# Substitutions in an antibody Fv against coenzyme PQQ synthesis protein D

The target is coenzyme PQQ synthesis protein D from Clostridium.

Target sequence: MLGYNTKVCQSKQIDTADLNGDKVMMNLDKGKYFALNSVGSHIWDMMIEEIYVKDLIKILLKEYNVNKKTCESNVLNYLGVLENEELITIK

The site spans the target's strands and loops from Asp15 to Asn37, along with a helical surface that includes Val39, Gly40, Ile43, Tyr78 and Val81.

The binder is an antibody Fv, numbered sequentially along each chain. All structures here are predicted, and every outcome comes from scoring their interfaces rather than from measurement.

Starting design: VH: EVQLVESGGGLVQPGGSLRLSCAASGFTFSDSLMNWVRQAPGKGLEWVGQIFNKAFSYTTHYAESVKGRFTISRDDSKNSLYLQMNSLKTEDTAVYYCARLFYHGKAGSYWGQGTTVTVSS VL: DIVMTQTPLSLSVTPGQPASISCKSSQSLVLPLFLTGMNWVLQKPGQSPQRLIYEVSNRDSGVPDRFSGSGSGTDFTLKISRVEAEDVGVYYCMQMLGPVTFGQGTKLEIK

A model of the two together, with the target as the first chain:
Amino acid sequence: MLGYNTKVCQSKQIDTADLNGDKVMMNLDKGKYFALNSVGSHIWDMMIEEIYVKDLIKILLKEYNVNKKTCESNVLNYLGVLENEELITIK
Amino acid sequence: EVQLVESGGGLVQPGGSLRLSCAASGFTFSDSLMNWVRQAPGKGLEWVGQIFNKAFSYTTHYAESVKGRFTISRDDSKNSLYLQMNSLKTEDTAVYYCARLFYHGKAGSYWGQGTTVTVSS
Amino acid sequence: DIVMTQTPLSLSVTPGQPASISCKSSQSLVLPLFLTGMNWVLQKPGQSPQRLIYEVSNRDSGVPDRFSGSGSGTDFTLKISRVEAEDVGVYYCMQMLGPVTFGQGTKLEIK
């Protein structure tokens, strides 16, 4: 279950690369790809190593001018999409 | 100036084969995801399939209607995209477009002029 | 596959009047922190398709400002504030979140 105390990490078998001039990641089996905006790409890179969601949010609140509730909502929704597509693992 | 020029269309009997080519220029073809899109006479646009760049191991995906019969390939050294069509059916009759489809403005989105395939007895 | 449903399928407009085209997707195309793969494509008579609007609301190069796109989630709209004769053709929405799919097309004609 994805929450504030969950650890998240990129799945080991996920390909990322430049495509059409953007950094994307994809589920090769289904032909889906996920082009990230700059913030989404930054969060993706923070998950190369296992990280708690709460620590990820703490870092983002220092880096961006955004209120805590908005940051939490966007991060959890984003991570939820990634988990549903098996692009990340959770503990 | 970006150009995509399709060739190889023609008249083919059902069960036959045909190979389409697309010559690309004016953009970095080797970095691009490339698509085939077709349009049956008087009908809308139908995606046929795609081929990814080298970074994604040239992975291909196909519409269910053509899976197992059509094969997309590319030659980055020649800036060329190909569509091998086997076991052709009358419902494959269409104008076939080579396309670089992209939803982001920086890279641009480009379509060729199309080549006509007619599958008829 | 994500189904894209356009309404209307045909539209006849007096020059100078507005036009509006709706496109609905079978699932949300708008996700926080992702780029949105929802475009509008125009095919003028006798021509190849060409991109008109990218990422919901951004006009492609050379597209007049009388064209505007909007929407969120599953509901998207293309508007032409004042239709001109050069605007005739078939308008398609298309999505690129999954394998590419197009709406059925909306044929715009001048009355």

## Round 1: phenylalanine in place of heavy-chain Leu33, asparagine in place of light-chain Phe34

With these substitutions in CDR-H1 and CDR-L1, predicted affinity falls sharply. Heavy-chain Leu33 originally rests against target Leu19 and Tyr33, while light-chain Phe34 covers target Phe34, Leu36, Tyr78, Val81 and Leu82. The variant cannot be placed reliably. A polar amide probably suits that hydrophobic patch poorly, but either substitution could be responsible.

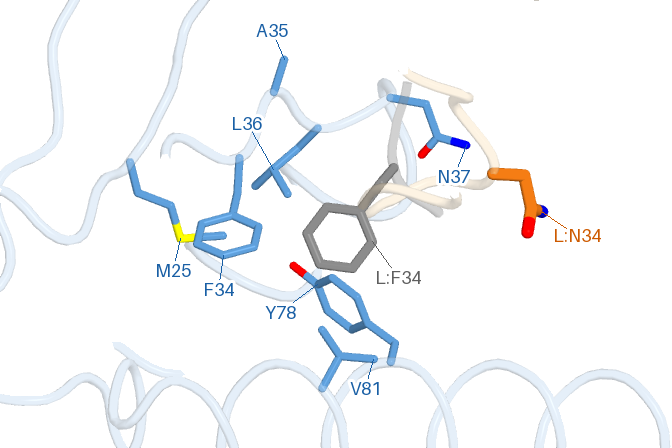
Asparagine (orange) in place of light-chain Phe34 (gray), laid onto the earlier pose, with target residues including Phe34, Leu36 and Tyr78 in blue. In every panel, a dashed line is a polar contact in that particular model; the text goes by what most predictions agree on, which may be fewer bonds.

## Round 2: leucine in place of heavy-chain Phe56, phenylalanine in place of light-chain Pro32

This pair makes a much poorer predicted binder. Heavy-chain Phe56, in CDR-H2, lies across target Asp15, Ala17, Leu19, Val24, Met26 and Leu28, whereas light-chain Pro32 only grazes a helix. No dependable complex emerges. Leucine may cover too little surface, or removing proline may loosen CDR-L1.

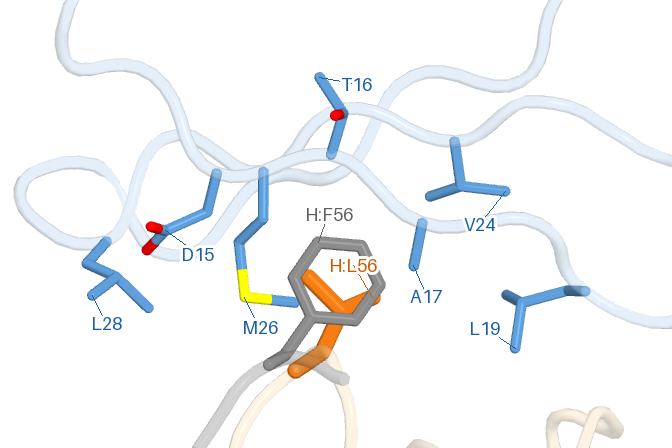
Leucine in place of heavy-chain Phe56, near target Leu19, Val24 and Met26.

## Round 3: lysine in place of light-chain Pro32, alanine in place of light-chain Phe34

Together, these CDR-L1 substitutions are expected to hurt badly. The variant's binding position is uncertain. Alanine is probably too short to reach target Leu36, Tyr78 and Val81 as the ring does, though the lysine's share of the loss is unknown.

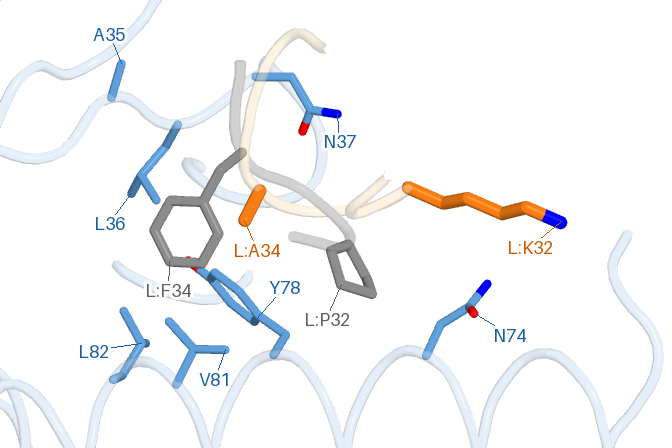
Lysine in place of light-chain Pro32 and alanine in place of light-chain Phe34, near target Asn74, Tyr78 and Val81.

## Round 4: aspartate in place of light-chain Leu33

The aspartate variant is expected to be a weaker binder. In CDR-L1, the leucine sits against target Val39, Gly40 and Tyr78, and its backbone hydrogen-bonds to the backbone of target Asn37. The new contacts cannot be trusted, but burying a charge in this largely nonpolar spot is likely to be costly.

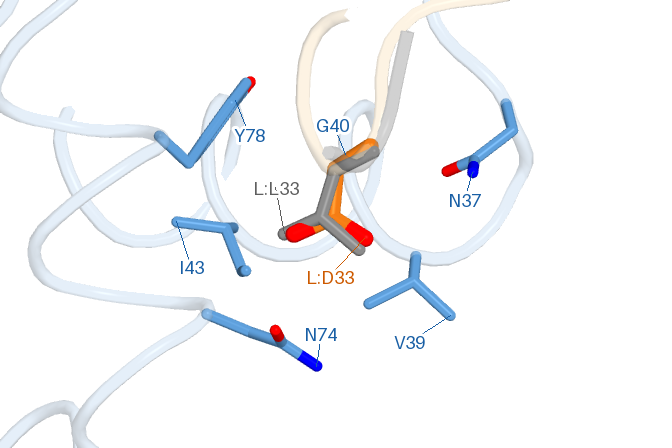
Aspartate in place of light-chain Leu33, near target Val39, Gly40 and Tyr78.

## Round 5: isoleucine in place of light-chain Leu33

With isoleucine here, predicted affinity falls steeply, and no reliable pose remains. Isoleucine matches leucine in size but branches at the beta carbon, next to the backbone. That shape may crowd target Gly40 or disturb the hydrogen bond to target Asn37.

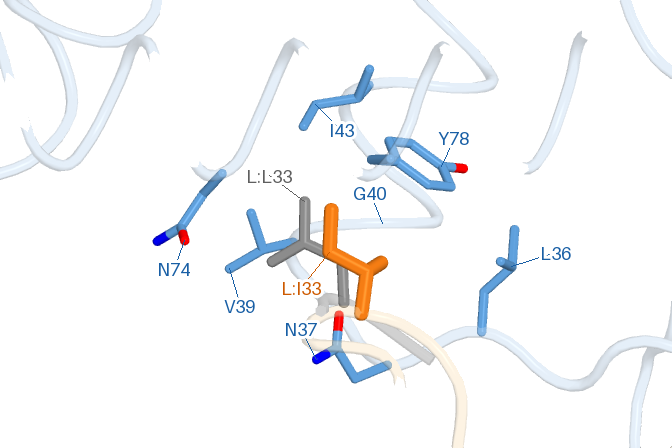
Isoleucine in place of light-chain Leu33, near target Asn37, Gly40 and Tyr78.

## Round 6: phenylalanine in place of light-chain Leu33

Phenylalanine gives a better predicted binder, which becomes the best design so far. It keeps the backbone bond to target Asn37 and the contacts with Val39, Gly40 and Tyr78, and also reaches target Ile43, Asn74 and Val75. The ring appears to fill the pocket between the helices more completely. Among other shifts, light-chain Pro32 settles against target Asn74.

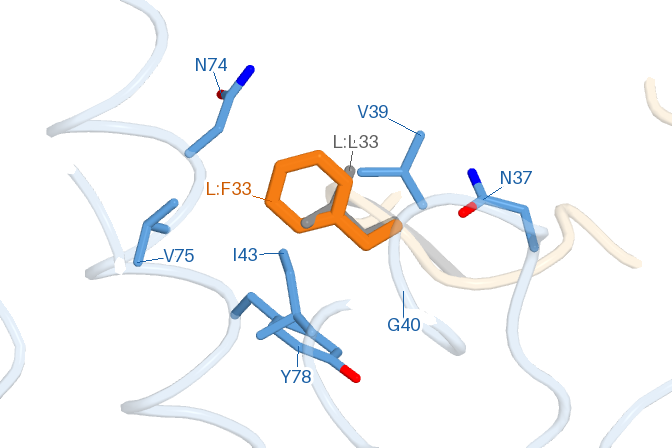
Phenylalanine in place of light-chain Leu33, near target Ile43, Asn74, Val75 and Tyr78.

## Round 7: isoleucine in place of light-chain Phe34, aspartate in place of light-chain Gly98

Predicted affinity rises with this pair, and both substitutions are carried forward. Isoleucine keeps contact with target Phe34 and Tyr78 but gives up Leu36, Val81 and Leu82. In CDR-L3, where glycine only brushes target Tyr33, aspartate forms a salt bridge with target Lys32. The charge pair may outweigh the reduced packing, but neither substitution is tested alone.

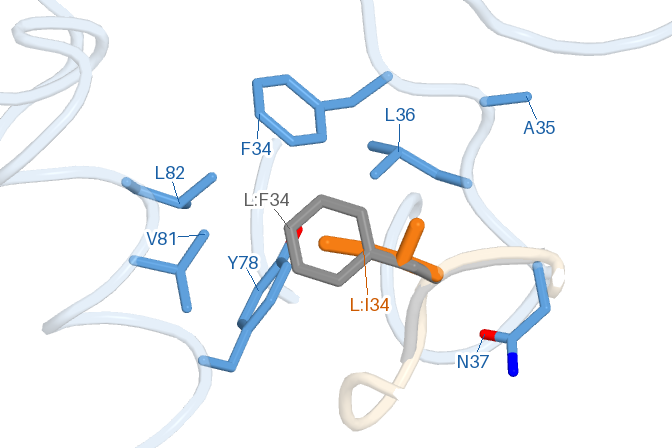
Isoleucine in place of light-chain Phe34, near target Phe34, Leu36 and Tyr78.

## Round 8: threonine in place of heavy-chain Ser57

Threonine leaves predicted affinity about level and is not kept. Both side chains merely skim target Leu28 from CDR-H2, so the added methyl group seems to find little to engage.

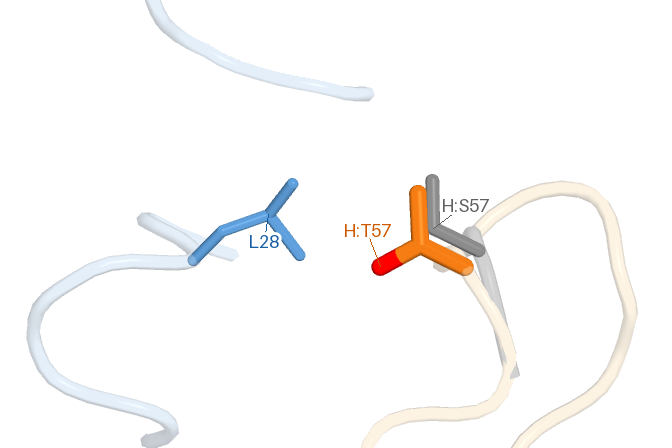
Threonine in place of heavy-chain Ser57, beside target Leu28.

## Round 9: isoleucine in place of light-chain Phe33, phenylalanine in place of light-chain Leu97

This variant is far inferior by the score. In the best design so far, light-chain Phe33 fills the helical pocket and light-chain Leu97, in CDR-L3, touches target Phe34. The variant has no trustworthy pose. Round 5 makes isoleucine a likely cause, leaving the effect of the larger residue at position 97 unresolved.

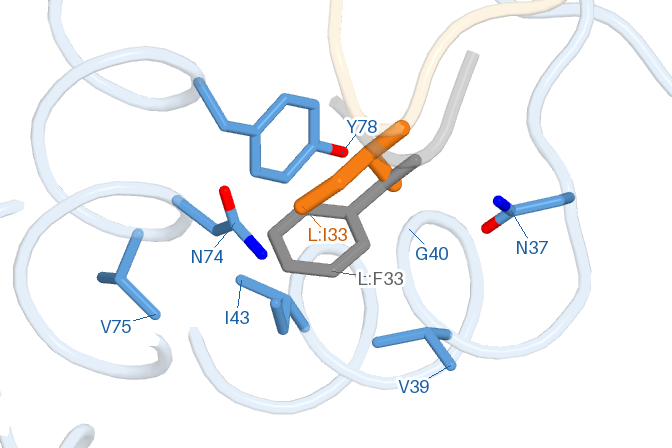
Isoleucine in place of light-chain Phe33, near target Gly40, Ile43 and Tyr78.

## Round 10: aspartate in place of heavy-chain Ser57

Aspartate is expected neither to help nor to hurt, and serine stays. The substitution trades a glancing contact with target Leu28 for a negative charge near target Asp15. Like charges repel, but water may screen them at this edge of the interface.

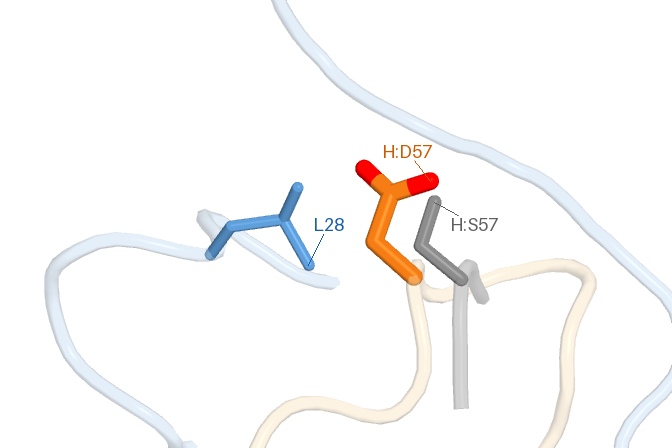
Aspartate in place of heavy-chain Ser57, beside target Leu28.

## Round 11: asparagine in place of heavy-chain Phe52, valine in place of light-chain Phe33

The double variant is expected to be a much weaker binder. It removes one ring from target Leu19, Met26 and Tyr33 and another from the helical pocket, and it cannot be positioned with confidence. Valine is short and beta-branched, and asparagine is polar, so both could contribute.

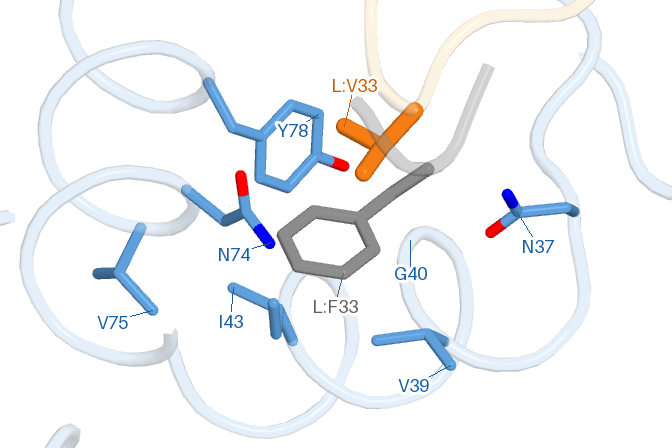
Valine in place of light-chain Phe33, near target Val39, Ile43 and Tyr78.

## Round 12: phenylalanine in place of light-chain Met96

This CDR-L3 substitution is about equal by the score and is set aside. Like methionine, phenylalanine hardly reaches target Tyr33, so the ring adds no apparent packing.

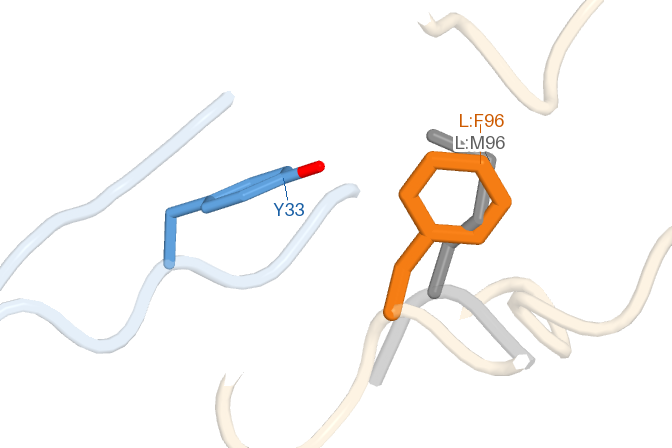
Phenylalanine in place of light-chain Met96, beside target Tyr33.

## Round 13: arginine in place of heavy-chain His104

Predicted affinity changes little with arginine, so histidine remains in CDR-H3. Histidine rests against target Asp22, while arginine forms a salt bridge with it. Hydrogen bonds to target Asn20 also appear, but the bridge from light-chain Asp98 to target Lys32 is lost. The gains and the loss may cancel.

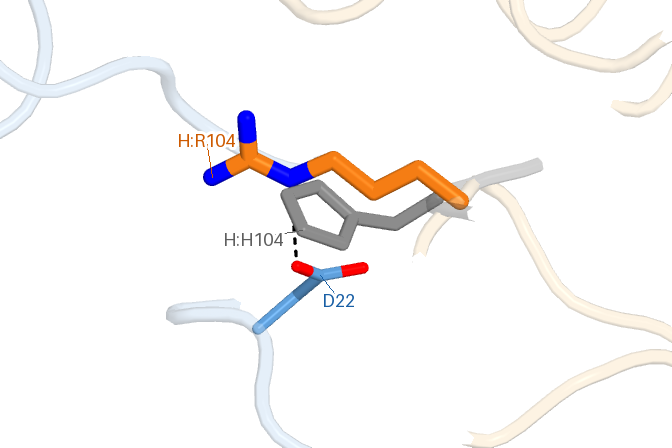
Arginine in place of heavy-chain His104, beside target Asp22.

## Round 14: isoleucine in place of heavy-chain Phe52

Isoleucine gives a comparable predicted binder and is not retained. Of the CDR-H2 ring's partners, target Leu19, Met26 and Tyr33, it keeps only Met26. New hydrogen bonds from other heavy-chain residues to target Asn20 and Gly31 may compensate.

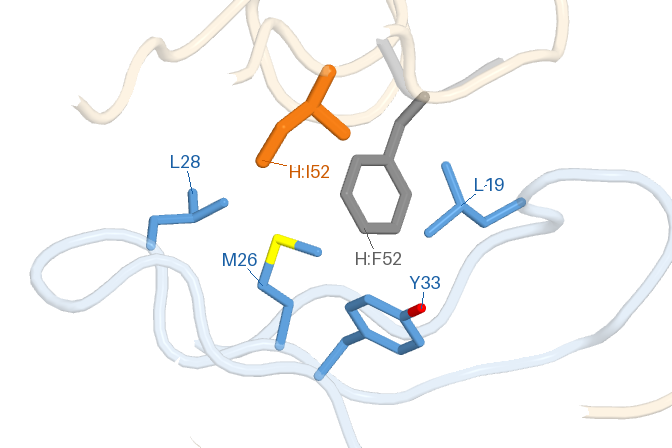
Isoleucine in place of heavy-chain Phe52, near target Leu19, Met26 and Tyr33.

## Round 15: glycine in place of light-chain Ile34

Glycine is expected to hurt severely. It removes the side chain that meets target Phe34 and Tyr78, and the modelled complex becomes unreliable. Lost hydrophobic contact and a more flexible CDR-L1 are both plausible causes. The former also fits rounds 1 and 3.

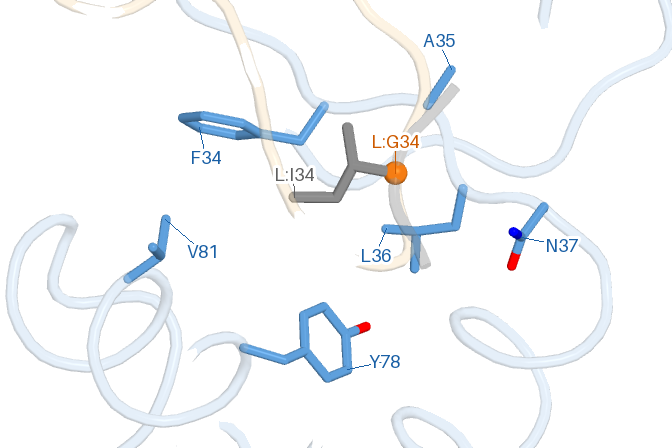
Glycine in place of light-chain Ile34, near target Phe34 and Tyr78.

## Round 16: threonine in place of heavy-chain Phe102

Predicted affinity rises sharply with threonine, making this the best design so far. The CDR-H3 ring lies against target Leu19 and Asn20, whereas threonine only grazes target Asn20 and Asp22, so its own contacts do not explain the gain.

Elsewhere, heavy-chain Asp31 and Ser32 gain hydrogen bonds to target Asn20, and heavy-chain Gln50 gains one to target Tyr33, while some packing is lost. Removing the bulky ring may let the heavy chain seat more favorably.

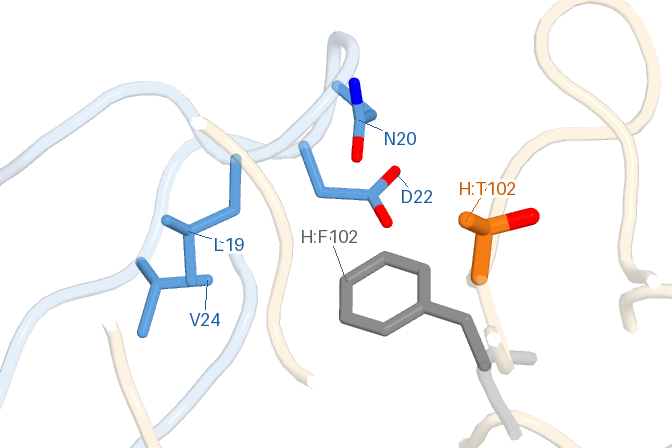
Threonine in place of heavy-chain Phe102, near target Leu19, Asn20 and Asp22.

## Round 17: leucine in place of light-chain Phe33

Returning to leucine gives a poorer predicted binder, so phenylalanine stays. The backbone bond to target Asn37 survives, but contact with target Ile43, Asn74 and Val75 disappears. This mirrors round 6 and supports the inference that the ring's reach matters.

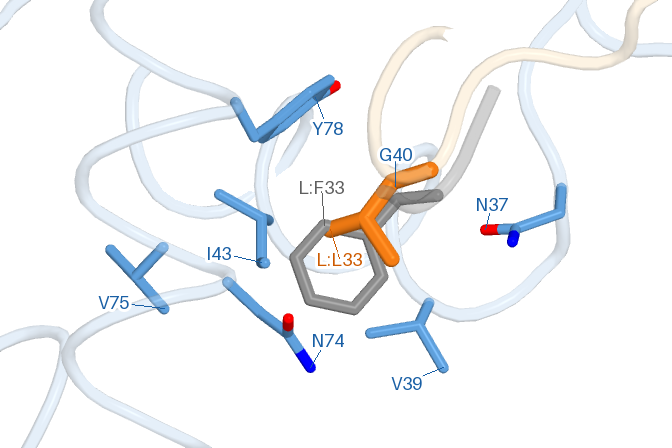
Leucine in place of light-chain Phe33, near target Asn37, Ile43 and Val75.

## Round 18: aspartate in place of heavy-chain Tyr103

This CDR-H3 substitution is expected to hurt and is not kept. Tyrosine lies against target Asp22 and Ala35, and its backbone hydrogen-bonds to that Asp22. Aspartate makes no consistent contact with the target, perhaps because it is shorter and is repelled by the nearby acid.

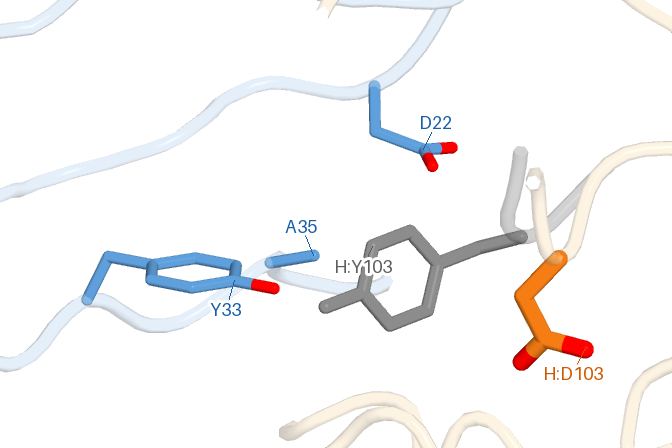
Aspartate in place of heavy-chain Tyr103, near target Asp22, Tyr33 and Ala35.

## The overall best design

The round 16 variant ranks highest, carrying light-chain Phe33, Ile34 and Asp98 and heavy-chain Thr102. It is a far better predicted binder than the starting design, and its interface is modelled with confidence.

Final design: VH: EVQLVESGGGLVQPGGSLRLSCAASGFTFSDSLMNWVRQAPGKGLEWVGQIFNKAFSYTTHYAESVKGRFTISRDDSKNSLYLQMNSLKTEDTAVYYCARLTYHGKAGSYWGQGTTVTVSS VL: DIVMTQTPLSLSVTPGQPASISCKSSQSLVLPFILTGMNWVLQKPGQSPQRLIYEVSNRDSGVPDRFSGSGSGTDFTLKISRVEAEDVGVYYCMQMLDPVTFGQGTKLEIK

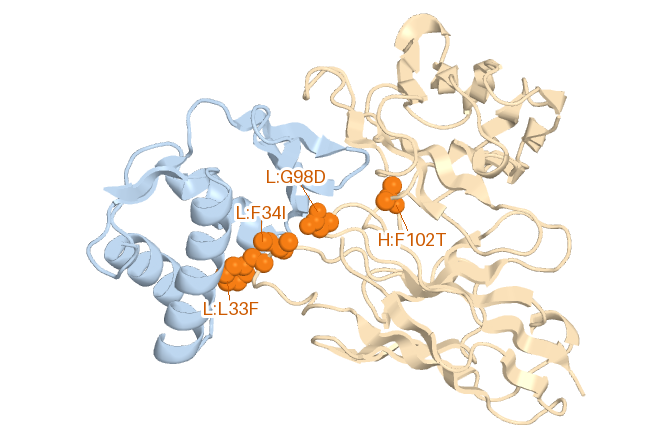
The whole complex, with the target pale blue, the binder pale orange and side chains that differ from the start as orange spheres.

## What the predictions favor against this target

The predictions favor a hydrophobic CDR-L1, with the backbones of light-chain residues 33 and 35 bonded to target Asn37 and Ala35. At light-chain position 33, phenylalanine does best of the residues tried, reaching between the helices. Light-chain position 34 appears to need a substantial nonpolar side chain, such as isoleucine or phenylalanine, against target Phe34 and Tyr78. Light-chain Asp98 offers a charge partner for target Lys32, though its separate benefit is untested.

On the heavy chain, the favored arrangement has Phe56 spread over the target's strands, Tyr103 against target Asp22 and Ala35, and either phenylalanine or isoleucine at position 52. Threonine is strongly preferred to phenylalanine at position 102, beside the target's Asn20 loop. The substitutions tried at heavy-chain positions 57 and 104 and light-chain position 96 make little difference.

The predictions argue against aspartate or beta-branching at light-chain position 33, removing the side chain at light-chain position 34, and placing aspartate at heavy-chain position 103.